# Fitting a nanobody to a DUF7674 protein

The site on this DUF7674 domain-containing protein from Pirellulaceae posed a mixed chemical problem. Its helices and loops set aromatic and aliphatic side chains among many acidic ones, so a binder had to cover greasy surface without stranding polar groups.

Target sequence: MIDRAEMMQAIVSSCPAFAADYDAFVAEWKDESEIPYYLALGGFAQYVISLLETADRLRLQAAFEMIERLHIEGDKYVREAATTGILESLQNTSLHSQTKPDQFLEFLRPVSLRYWRKLEEFWEKGTIITDD

Starting nanobody sequence: DVQLVESGGGLVQPGGSLRLSCAASGDIGSINMMGWYRQAPGKQRELVATIMRAGSAEYADSVKGRFTISRDNAKNTVYLQMNSLRPEDTAVYYCNAVELFPGFKFARYWGQGTLVTVSS

Residues are numbered sequentially along each chain, not by an antibody scheme. All structures and binding effects were computed, and none has been tested by experiment.

At the start, the binder's CDR3 lay against the target's W29, L39, Q46 and L95, while CDR2 reached Y38, Y77, E88 and W123. Each step altered the working design, the best one up to that point.

## Step 1: F106Y

Relative to the starting design, F106Y in CDR3 made the predicted interaction stronger. Phenylalanine had rested on the target's E28 and W29. Tyrosine hydrogen-bonded to both and packed against F25 and L39, suggesting that this spot suited a ring with a polar tip. Y106 entered the working design.

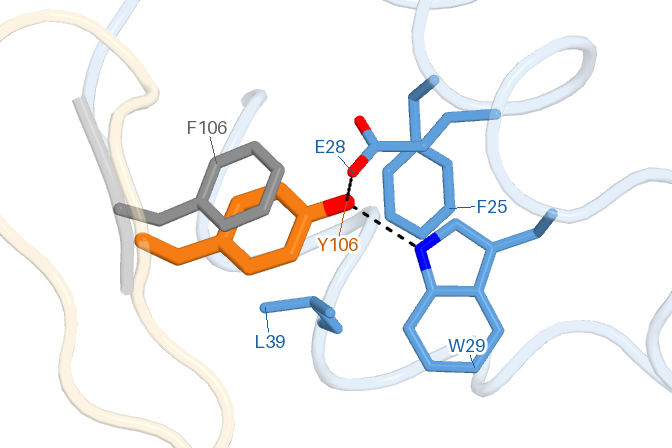
F106Y beside the target's F25, E28, W29 and L39, with the old side chain gray, the new one orange and target residues blue. These views use one predicted model apiece and draw its polar contacts as dashes; a bond that most other predictions lack is treated as absent in the text.

## Step 2: F101L

The F101L variant was predicted to bind about as well as the working design. F101 in CDR3 had used its backbone to hydrogen-bond to the target's Q46, whereas leucine only grazed Q46 and L95. Neighboring binder residue L100 gained contact with the target's G42, perhaps compensating. F101 stayed.

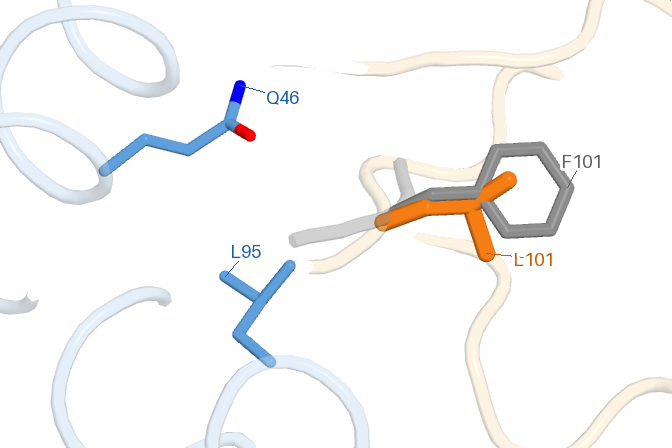
F101L with the target's Q46 and L95.

## Step 3: F104P

Carrying F104P, the binder was expected to attach more firmly. This CDR3 phenylalanine had covered the target's D21, F25, G43 and Q46 and made a backbone hydrogen bond to Q46. Proline merely brushed D21 and Q46, but the binder's G103 backbone now bonded to Q46, its L100 met G42, and its N32 bonded to S89. Proline restricts backbone motion and may have settled the loop into a useful shape. It was kept.

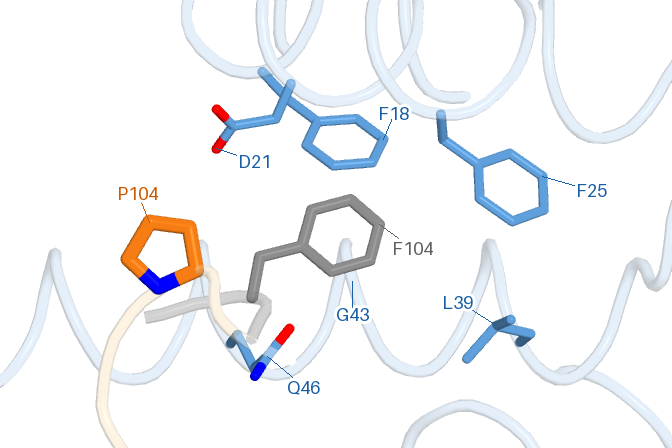
F104P with target residues including D21, F25, G43 and Q46.

## Step 4: L100M

In the L100M variant, the modeled interaction was weakened. The CDR3 leucine had packed on the target's G42 and L95, while methionine lay against L39, G42 and Q46. Despite added packing elsewhere, the binder's M52 and R53 lost their contacts with the target's E88, and its N32 lost S89. The longer, flexible chain may have shifted the binder's seating, and L100 was retained.

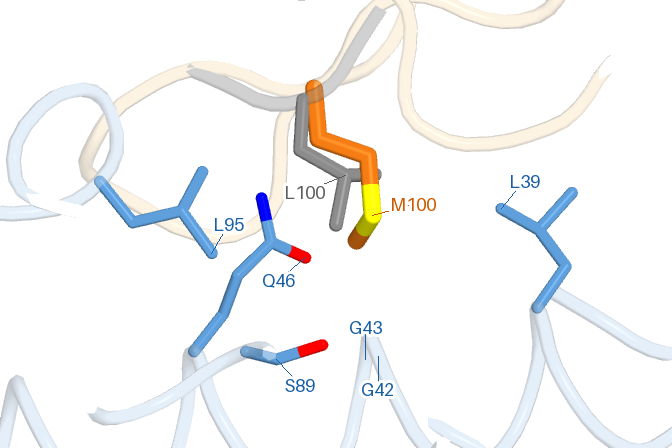
L100M among target residues including L39, G42, Q46 and L95.

## Step 5: G103N

G103N appeared to impair predicted binding. Both residues at this CDR3 position made a backbone hydrogen bond to the target's Q46, and contacts elsewhere increased, so the contacts did not explain the loss. The loop may have needed glycine's backbone freedom next to the binder's P102 and P104. Glycine stayed.

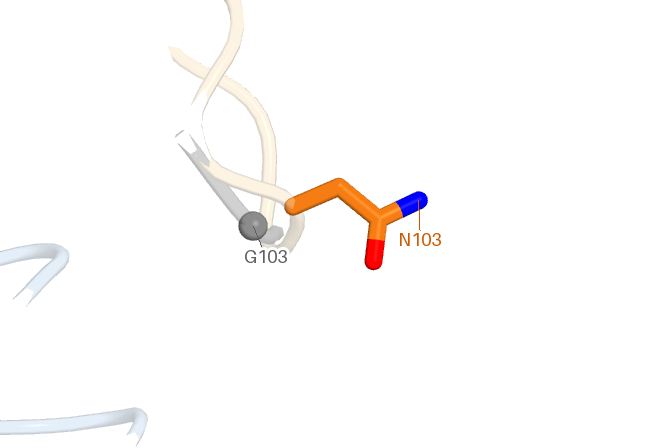
G103N, with no target residue near enough to be drawn.

## Step 6: E99D

Relative to the working design, E99D weakened the computed interaction. Neither acid at this CDR3 position touched the target steadily, and the binder's M33 and V98 even gained packing. The contacts left the result unexplained, and E99 remained.

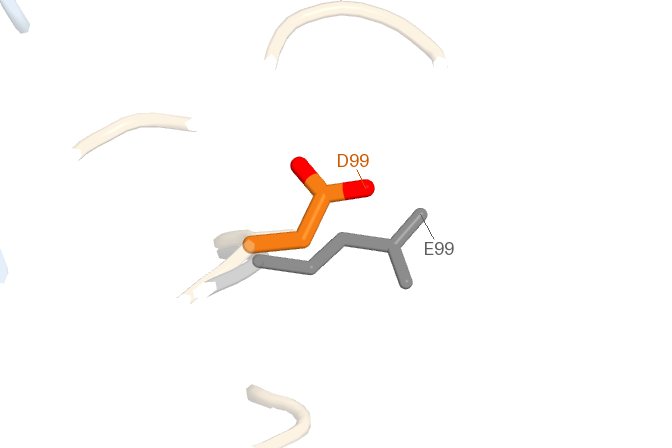
E99D, with no target residue close enough to show.

## Step 7: R53F

The R53F variant was predicted to be a far weaker binder. R53 in CDR2 had packed on the target's W123 and hydrogen-bonded through its backbone to E88. Phenylalanine kept only the W123 contact. New packing appeared elsewhere, but the binder's M52, N32 and Y106 lost their respective contacts with E88, S89 and L39. Removing a positive charge near acidic E88 may have contributed. The substitution was dropped.

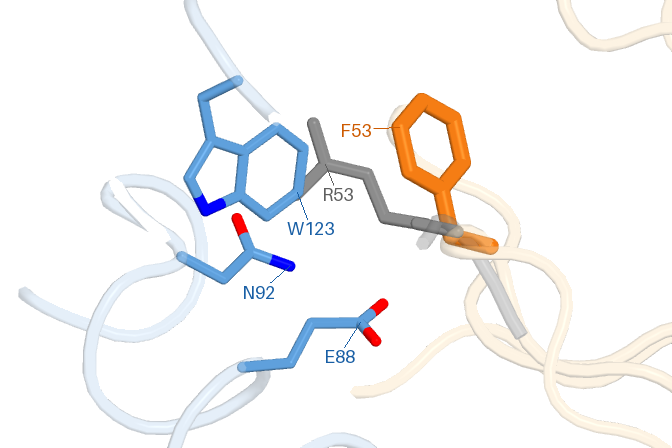
R53F with the target's E88, N92 and W123.

## Step 8: G103I

Carrying G103I, the binder was expected to attach less firmly. The backbone bond to the target's Q46 survived, and isoleucine added no contact. A polar and a greasy replacement had now both fallen short, which pointed toward backbone geometry as the cause. G103 stayed.

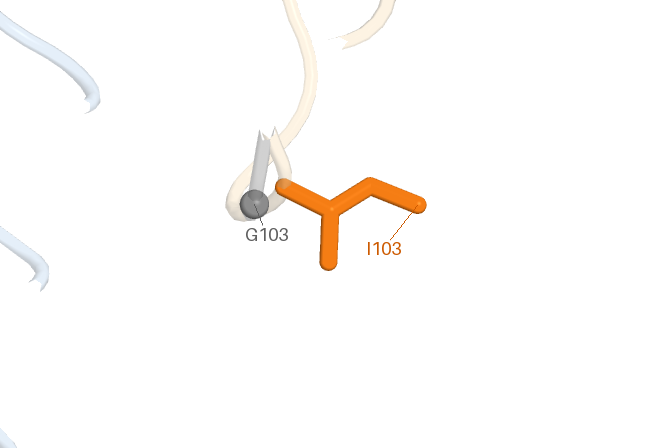
G103I, with no target residue within drawing range.

## Step 9: R53L

In the R53L variant, the predicted interaction was weakened. Leucine packed on the target's F122 as well as W123, but the backbone bond to E88 disappeared, along with the same contacts of the binder's M52, N32 and Y106 lost in step 7. Hydrophobic packing apparently could not replace arginine, which was retained.

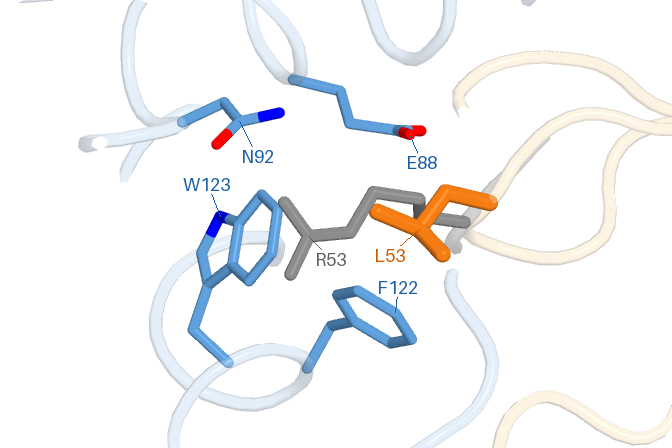
R53L with the target's E88, N92, F122 and W123.

## Step 10: E58D

E58D appeared to improve predicted binding. Both acids at this CDR2 position formed a salt bridge with the target's R4, packed on Y38 and Y77, and hydrogen-bonded to Y77. Elsewhere, the binder's M33, Y37 and Q44 gained packing on the target's Y38, W29 and D31, respectively. The shorter side chain may have allowed a snugger fit with the same charge pairing. D58 joined the working design.

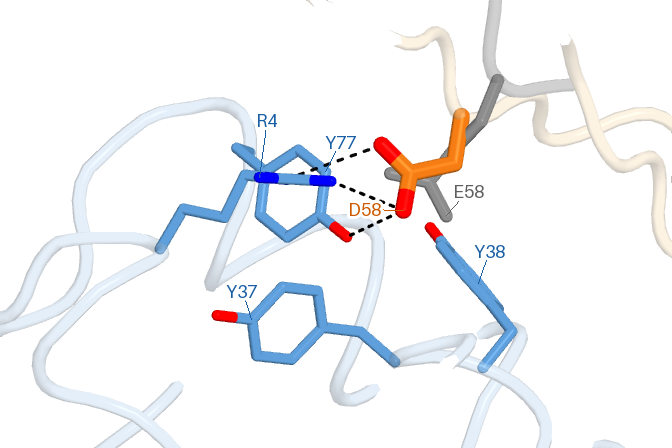
E58D with the target's R4, Y37, Y38 and Y77.

## Step 11: A107S

Relative to the working design, A107S left the computed interaction about the same. Neither residue at this CDR3 position made lasting contact with the target, so the added hydroxyl had no evident partner there. A107 stayed.

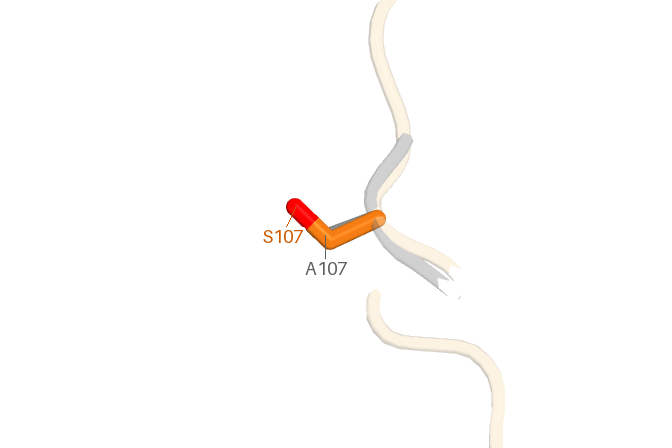
A107S, with no target residue near enough to appear.

## Step 12: Y59F and G103D

The variant with Y59F and G103D was predicted to be the weaker binder. At CDR2 position 59, either ring only skimmed the target's R4. Aspartate at 103 lost the backbone bond to Q46, while the binder's L100 and P102 lost packing on G42 and S97. Earlier results made G103D the likelier cause, but the two effects were not separated. Neither substitution was kept.

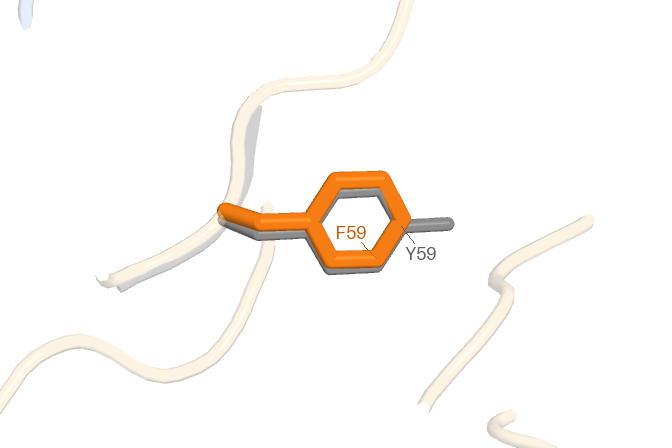
Y59F, with no target residue close enough to be drawn.

## Step 13: Y106N

Carrying Y106N, the binder was expected to hold less firmly. Tyrosine had packed on the target's F25, E28 and L39 and hydrogen-bonded to E28 and W29; asparagine scarcely reached F25 and E28. The binder's R108 also lost its salt bridge to E28, although its D61 gained one to R4. Together with step 1, this suggested that both ring and hydroxyl mattered. Y106 remained.

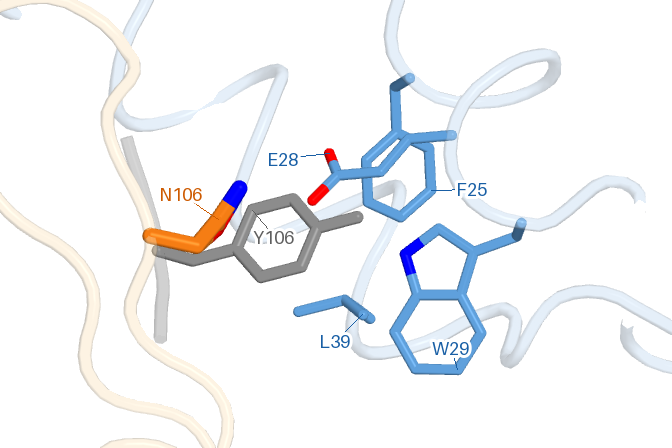
Y106N with the target's F25, E28, W29 and L39.

## Step 14: N32S

In the N32S variant, the modeled interaction was essentially preserved. By this point the binder's N32, in CDR1, made only glancing contact with the target's E88, and serine did likewise. Exchanging small neutral polar groups seemed to matter little, and N32 stayed.

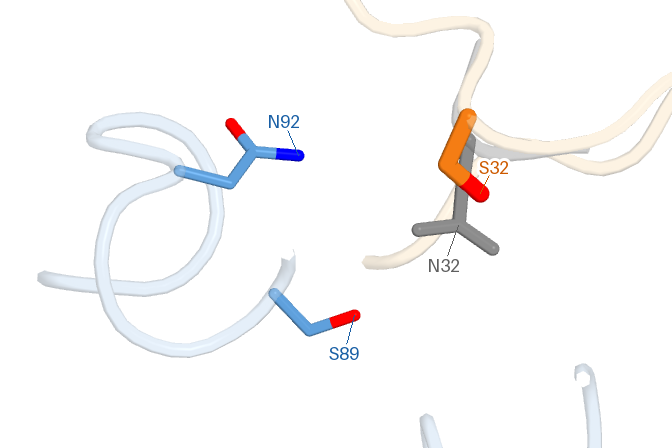
N32S with the target's S89 and N92.

## Step 15: R53Y

R53Y appeared to impair predicted binding. Tyrosine kept the packing on the target's W123 but lost the backbone bond to E88. The binder's M52 also left E88, and its M33 moved from the target's Y38 to P36. A polar tip on the ring seemed no substitute for arginine, so R53 was retained.

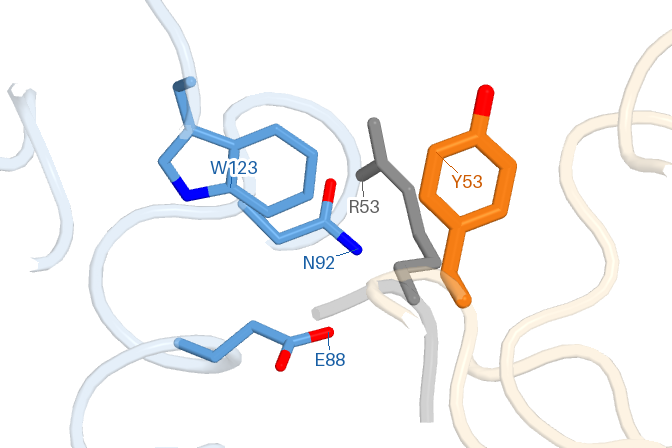
R53Y with the target's E88, N92 and W123.

## Step 16: R53F and G103S

Relative to the working design, R53F with G103S made the predicted interaction weaker. F53 packed on the target's F122 and W123 and this time kept the backbone bond to E88, while S103 kept the one to Q46. The contacts therefore offered no clear explanation. Loss of arginine's charge, glycine's flexibility or both could have been responsible, and the pair was discarded.

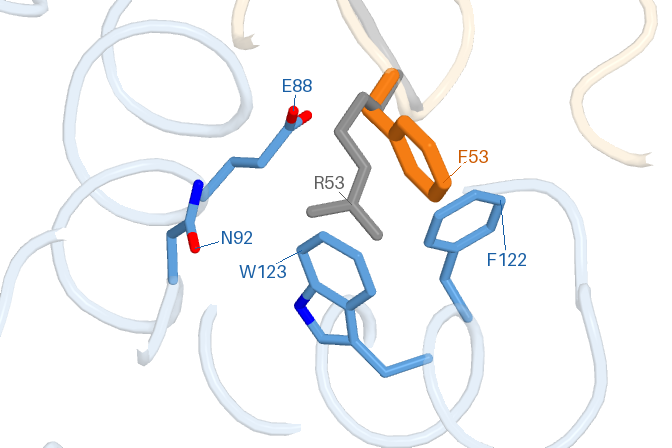
R53F with the target's E88, N92, F122 and W123.

## Step 17: N32D and S56G

The variant with N32D and S56G was predicted to be the stronger binder. Where the binder's N32 had only grazed the target's E88, aspartate hydrogen-bonded to N92. In CDR2, S56 had packed on the target's Y38, E80 and T84 and hydrogen-bonded to the latter two; glycine hardly touched them. The new bond may have outweighed those losses, or glycine may have eased the loop, but neither substitution was tried alone. Both were kept.

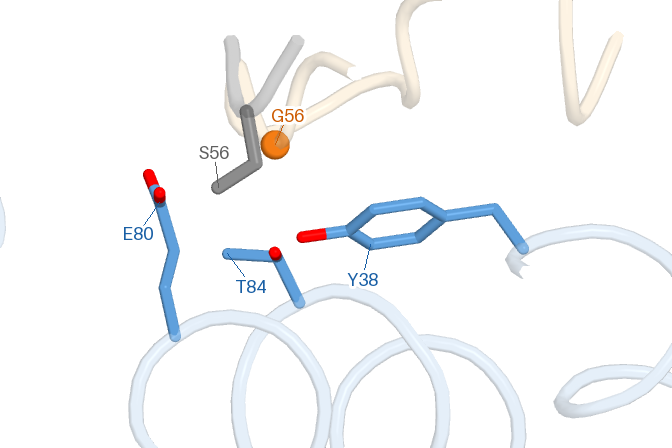
S56G with the target's Y38, E80 and T84.

## The final design

The best design overall carried N32D, S56G, E58D, F104P and Y106 in place of F106. It was predicted to bind far better than the start, with a confidently modeled interface.

Final nanobody sequence: DVQLVESGGGLVQPGGSLRLSCAASGDIGSIDMMGWYRQAPGKQRELVATIMRAGGADYADSVKGRFTISRDNAKNTVYLQMNSLRPEDTAVYYCNAVELFPGPKYARYWGQGTLVTVSS

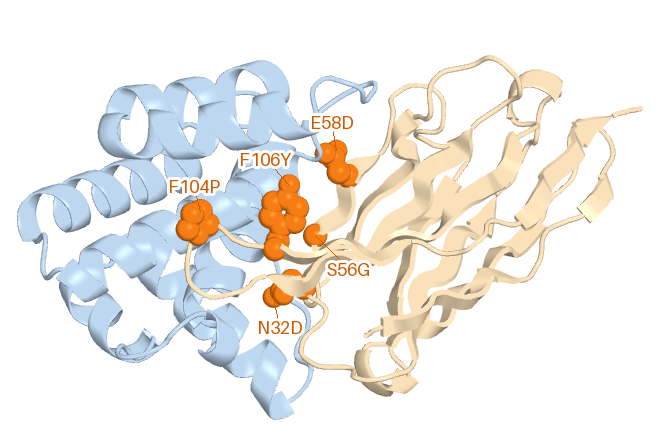
The final complex, with the target pale blue, the binder pale orange and side chains that differ from the start as orange spheres.

## What this target wants from a binder

In CDR3, the predictions favored tyrosine at 106, whose ring and hydroxyl suited the target's F25, L39, E28 and W29. They preferred leucine at 100 against L95, and glycine at 103 followed by proline at 104 in a loop that bound Q46 through its backbone.

In CDR2, they favored arginine at 53 beside the target's E88 and W123, and a short acid at 58 facing R4 and Y77. Aspartate at binder position 32 and glycine at 56 were supported only as a pair. The binder's R45 and R108 made salt bridges to the target's E32 and E28, though neither was varied.

The predictions argued against hydrophobic or aromatic replacements at binder position 53, adding a side chain at 103, methionine at 100, aspartate at 99 and asparagine at 106. Extra contacts alone were a poor guide, since several variants gained packing yet were predicted to bind more weakly.